Engineer: What is the target?

Analyst: It is a Nitrosopumilus output domain-containing protein from a Thermoprotei archaeon, possibly just one domain of it. The site is a largely hydrophobic surface formed by helices and adjoining loops. Every structure and outcome here is computed, not measured.

Engineer: The target sequence is: MSEKRELVRNFLKEVLSEVFAPSFYVVLEYHTSKMLGEDFADCLMRDPRKAYEIMTKVLNSEYTVHILDSLVSRHLESLGIDIKDSIMKLKEGDNKLIILAAEKYFKLRRRK

The starting nanobody, numbered sequentially, is: EVQLVESGGGLVQAGGSLRLSCVASGITELIISSAWYRQPPGNERDWVATIVGDFILYADSVKGRFTVSRDNAKNTLYLQMNSLEPEDTATYYCWDILRRIWGQGTLVTVSS

The binder's Leu57, in CDR2, rests against the target's Ser23, Phe24 and Val27. With L57V as the only difference, would binding stay the same?

Analyst: No, it is predicted to decrease, so Leu57 stays. No reliable pose emerges, but valine may be too short to reach that patch.

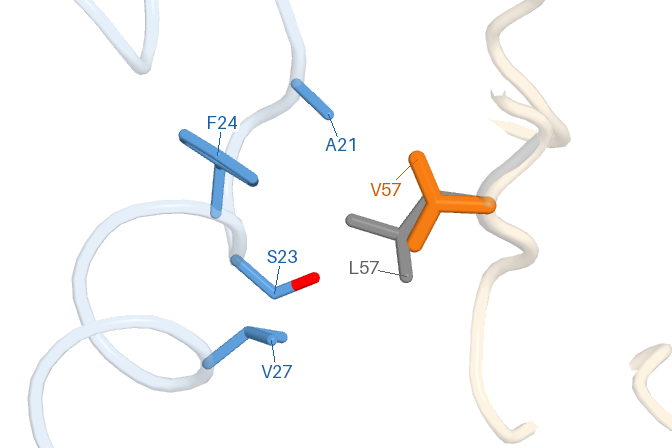
L57V beside the target's Ser23, Phe24 and Val27, with the old side chain gray, the new one orange and target residues blue. The close-ups each come from a single predicted structure, whose polar contacts are dashed; the text counts only contacts that most of the models share.

Engineer: Arg100, in CDR3, hydrogen-bonds to the target's His75. How does R100S alter recognition?

Analyst: Predicted recognition worsens, and we keep arginine. The pose is uncertain; serine probably lacks the reach or charge needed here.

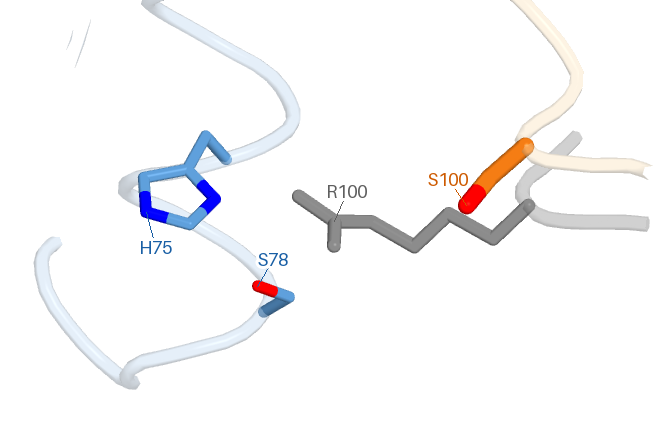
R100S near the target's His75 and Ser78.

Engineer: In CDR2, Thr50 touches the target's Phe20 and hydrogen-bonds to its backbone, while Gly53 grazes the target's Tyr63, Thr64 and Ile67. How does T50V/G53P compare with the start?

Analyst: It is predicted to bind far worse, with no dependable pose, and is dropped. Valine lacks threonine's hydroxyl and proline restricts the backbone, but this mutant cannot separate those effects.

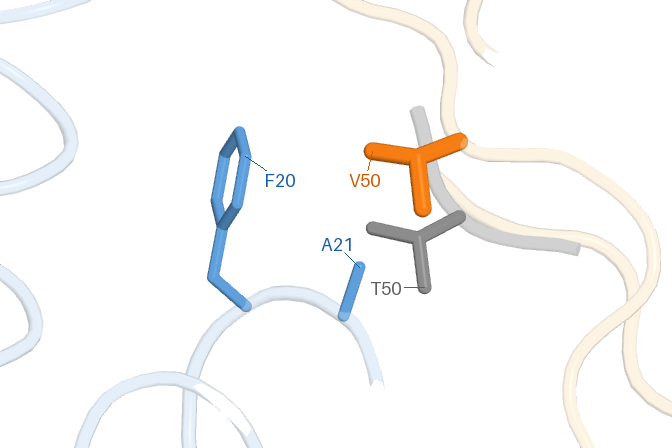
The T50V edit of T50V/G53P, beside the target's Phe20 and Ala21.

Engineer: Ile97, in CDR3, contacts the target's Val19 and Leu71. Should I worry about I97L?

Analyst: No, predicted binding improves greatly, making this the best design so far. Leu97 keeps Leu71 and trades Val19 for Phe20, while the binder's Thr50 stops packing against Phe20. Branching farther from the backbone may fit this hydrophobic surface better.

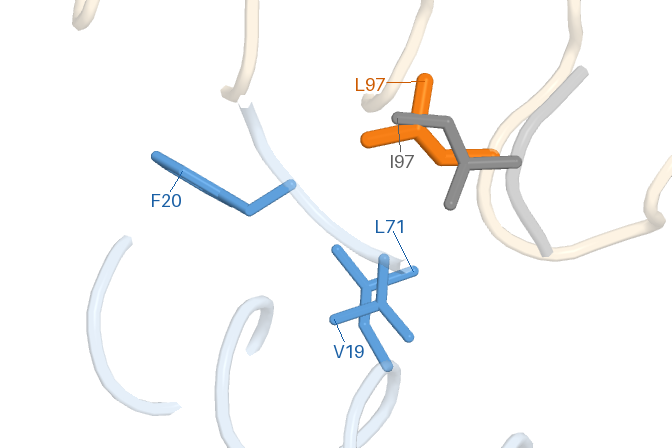
I97L with the target's Val19, Phe20 and Leu71.

Engineer: Thr50 still hydrogen-bonds to the backbone of the target's Phe20. Would adding T50A leave binding the same?

Analyst: No, it is predicted to fall sharply, with no trustworthy pose, so Thr50 stays. Alanine and valine both lack the hydroxyl, which suggests that this hydrogen bond anchors the binder.

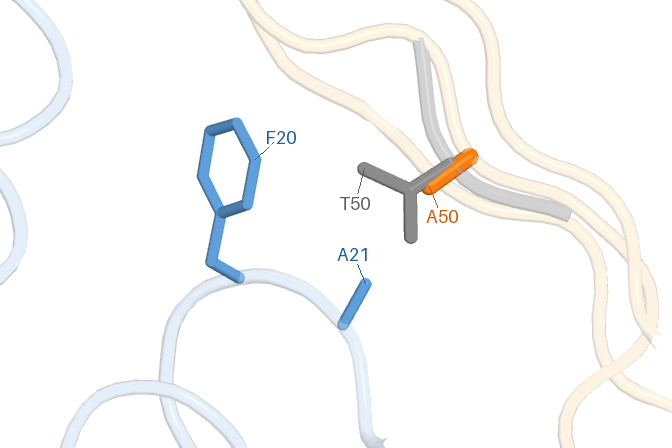
T50A laid onto the earlier design's pose, by the target's Phe20 and Ala21.

Engineer: Phe55, in CDR2, nestles against the target's Phe20, Phe24 and Leu59. What does F55L do to recognition?

Analyst: Modelled recognition becomes far worse, and we keep Phe55. The binder cannot be placed reliably. Leucine is hydrophobic too, so the ring's size and flat shape probably matter in this aromatic pocket.

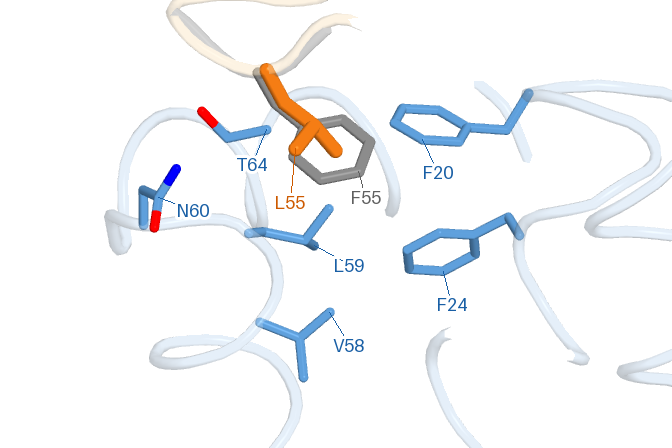
F55L among the target's Phe20, Phe24, Val58 and Leu59.

Engineer: Ser33, in CDR1, just brushes the target's Ile67, and Leu98, in CDR3, touches the target's Leu71. How does S33A/L98F compare with the best design so far?

Analyst: It is predicted to bind better, and both edits join I97L. Ala33 still only brushes Ile67, while Phe98 spreads over Ile67, Ser70, Leu71 and Arg74. Broader packing or a less polar position 33 could each help; the pair cannot tell us which.

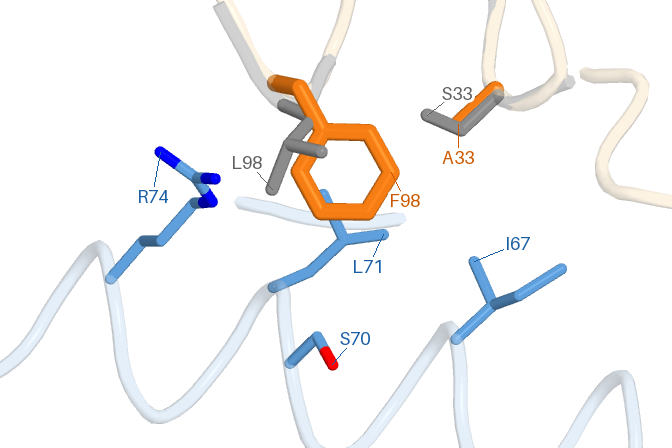
S33A/L98F with the target's Ile67, Ser70, Leu71 and Arg74.

Engineer: Phe55 now contacts the target's Phe20, Phe24, Val58 and Leu59. Is F55K a cause for concern?

Analyst: Yes, binding is predicted to worsen, so it is dropped. Lys55 loses Phe24 but keeps the others and hydrogen-bonds to Val58's backbone. The binder's Leu57 loses Val27, while its Val52 gains Leu71 and its Asp54 bonds to Asn60 and Ser61. Those gains apparently cannot replace the ring, though lysine's reach may explain why it costs less than leucine.

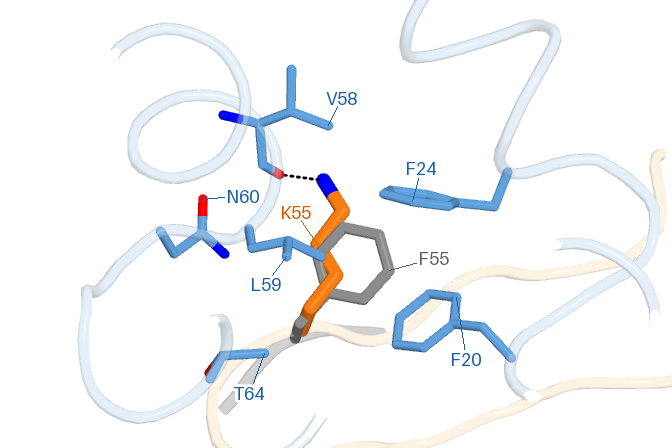
F55K among the target's Phe20, Phe24, Val58 and Leu59.

Engineer: Ala33 has only glancing contact with the target's Ile67. Would binding hold steady with A33M?

Analyst: No, it is predicted to drop steeply, and alanine stays. Met33 reaches Ile67 and Leu71, but the binder's Phe98 loses Ile67 and Ser70. Methionine seems to crowd its neighbour.

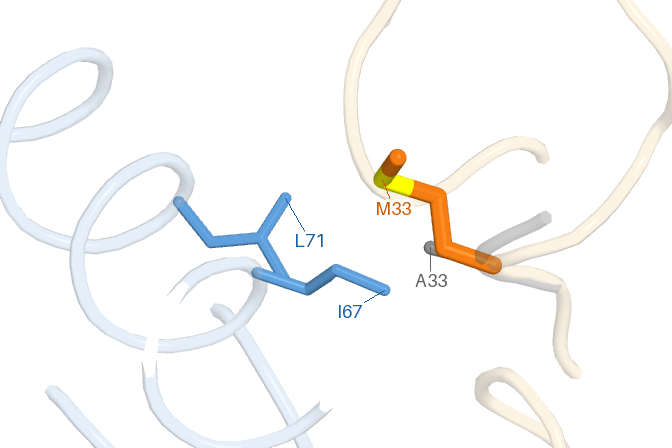
A33M beside the target's Ile67 and Leu71.

Engineer: Phe98 covers the target's Ile67, Ser70, Leu71 and Arg74. How does the reversal F98L affect recognition?

Analyst: Predicted recognition is about the same, so Phe98 remains. Leu98 touches Leu71 and Arg74, and its backbone hydrogen-bonds to Arg74. The ring appears dispensable, which points to S33A as the likelier source of the earlier gain.

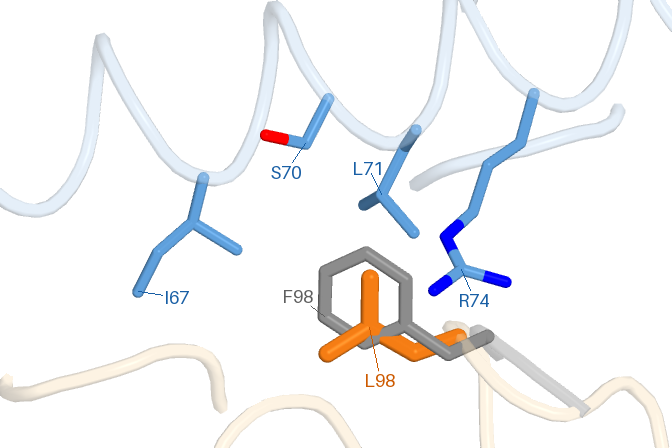
F98L with the target's Ile67, Ser70, Leu71 and Arg74.

Engineer: Asp54, in CDR2, hardly meets the target's Thr64. How does D54N compare with the best design so far?

Analyst: It is predicted to bind comparably and is not adopted. Asn54 is just as marginal against Thr64, so the charge probably matters little here.

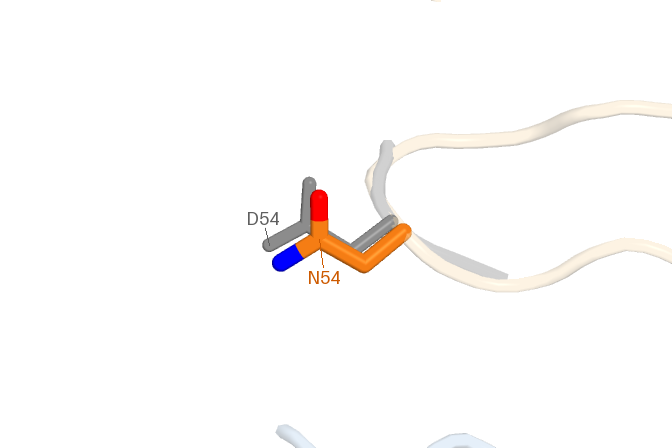
D54N, with no target residue close enough to be drawn.

Engineer: Leu57 lies against the target's Ser23, Phe24 and Val27. Should L57M worry me?

Analyst: No, it seems to leave predicted binding alone, and we keep leucine. Met57 holds the same contacts, and the binder's Asp54 gains hydrogen bonds to Asn60, Ser61 and Thr64 without evident benefit. Methionine presumably supplies the reach that valine lacks.

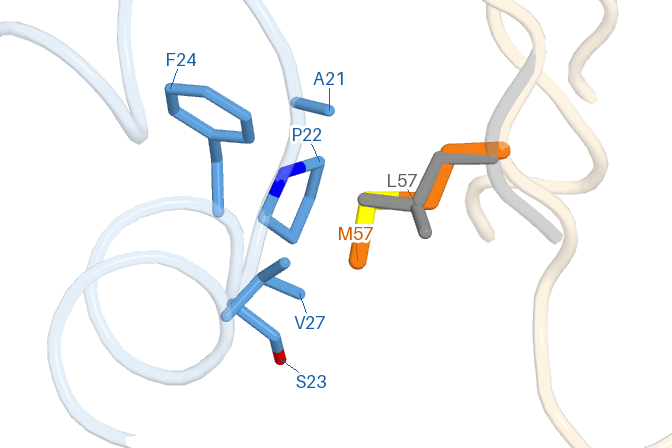
L57M beside the target's Ser23, Phe24 and Val27.

Engineer: Arg100 now forms a salt bridge with the target's Glu18. Would binding stay the same with R100L?

Analyst: No, a large decrease is predicted, with no credible pose, so arginine stays. Neither leucine nor serine can pair with glutamate's charge, suggesting a need for a long, positive side chain.

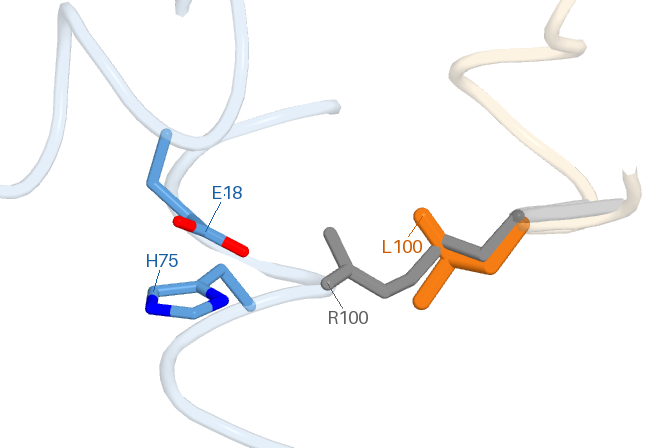
R100L laid onto the earlier design's pose, near the target's Glu18 and His75.

Engineer: Gly53 skims the target's Thr64. How does G53P, without the edit at 50, alter recognition?

Analyst: Predicted recognition improves, giving a new best design so far. Pro53 settles against Tyr63 and Ile67. The binder's Thr50 regains its packing with Phe20 and its Asp54 bonds to Asn60 and Ser61, though its Val52 loses Ile67. Proline may add nonpolar contact while stiffening the loop. This implicates T50V in the earlier pair's loss, although the background differs.

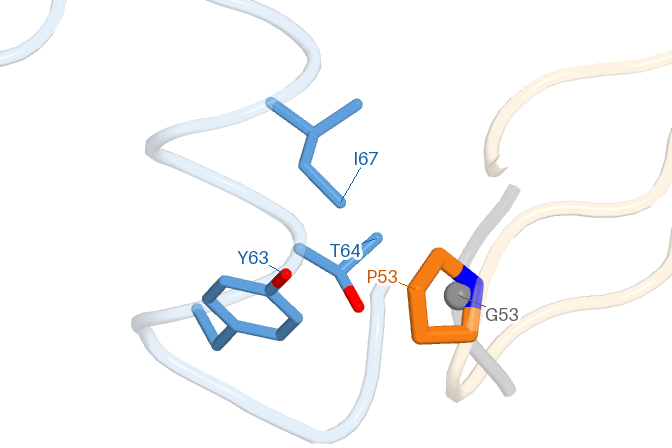
G53P with the target's Tyr63, Thr64 and Ile67.

Engineer: Ala33 still only grazes the target's Ile67. How does A33K compare with the best design so far?

Analyst: It is predicted to bind far worse and is discarded. The pose is unresolved, but lysine probably forces bulk and charge into a tight, nonpolar space.

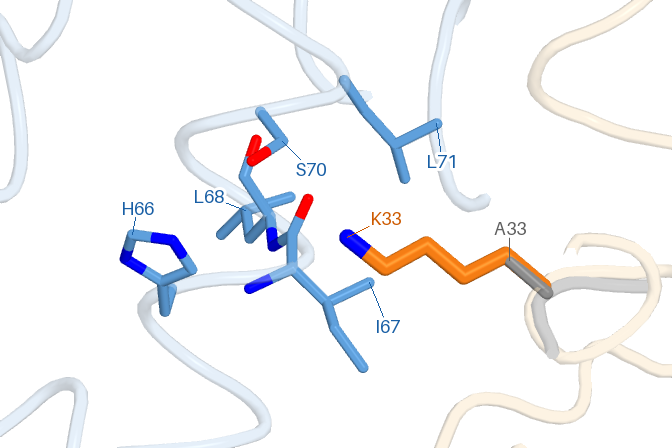
A33K laid onto the earlier design's pose, near the target's Ile67, Ser70 and Leu71.

Engineer: Should I be wary of A33F, at that same light contact with Ile67?

Analyst: Yes, predicted binding is far worse, with no convincing pose, so Ala33 stays. Methionine, lysine and phenylalanine differ chemically but are all large, making size the likely problem.

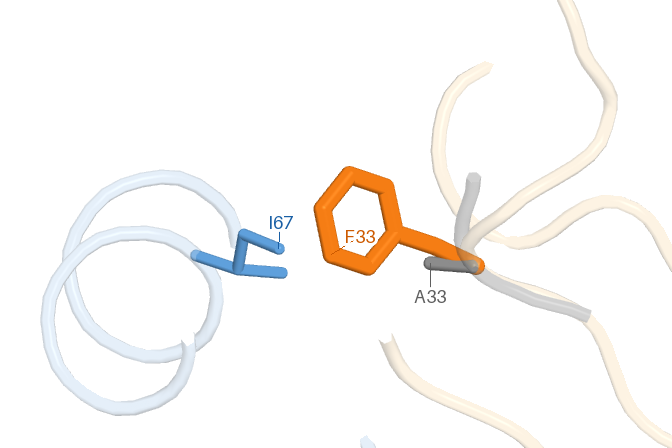
A33F laid onto the earlier design's pose, by the target's Ile67.

Engineer: Val52, in CDR2, touches the target's Phe20 and Thr64. Would V52L leave binding unchanged?

Analyst: No, it is predicted to decrease, and valine stays. Leu52 keeps both partners and adds Ile67, so the contacts do not explain the loss.

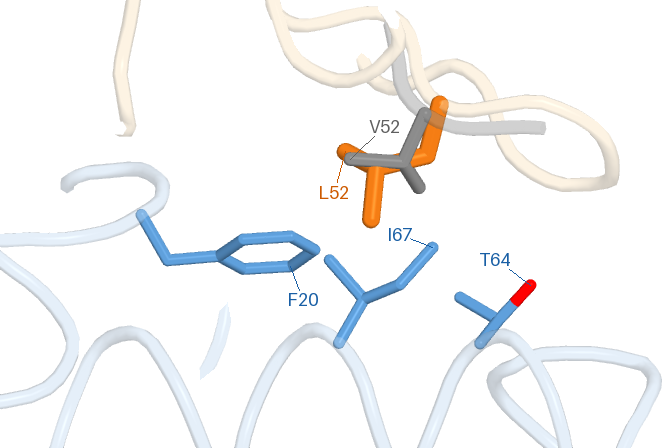
V52L with the target's Phe20, Thr64 and Ile67.

Engineer: Which design is best overall?

Analyst: S33A/G53P/I97L/L98F, which has a confidently modelled interface and is predicted to bind far better than the start. Its sequence is: EVQLVESGGGLVQAGGSLRLSCVASGITELIIASAWYRQPPGNERDWVATIVPDFILYADSVKGRFTVSRDNAKNTLYLQMNSLEPEDTATYYCWDLFRRIWGQGTLVTVSS

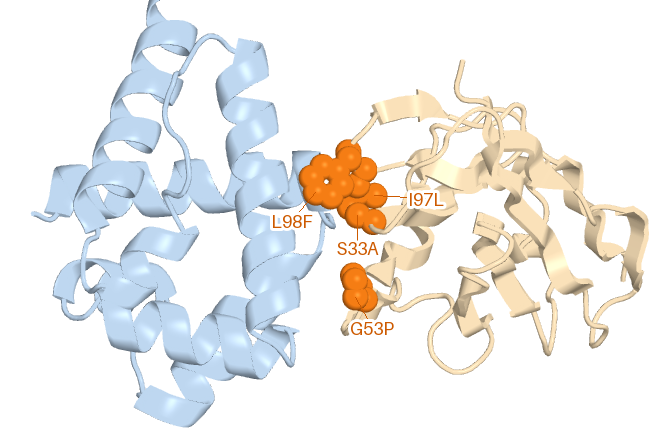
The final complex, with the target pale blue, the binder pale orange and side chains that differ from the start as orange spheres.

Engineer: What does this target want from a binder?

Analyst: The predictions favor a close hydrophobic fit around the target's Phe20, Phe24, Ile67 and Leu71. On the binder, that means an aromatic ring at 55, leucine at 97, proline at 53, valine at 52, and leucine or methionine at 57. They also favor polar anchors: Thr50's hydroxyl for the backbone of the target's Phe20, and Arg100 for its Glu18. The binder's Ile32 and framework Trp47 make contacts too, but are untested.

Position 98 accepts leucine or phenylalanine, and 54 accepts aspartate or asparagine. Position 33 does best small, as alanine. The predictions argue against bulk at 33, shortening 57, replacing the ring at 55 or removing either polar anchor, and extra contacts alone do not mark a better design.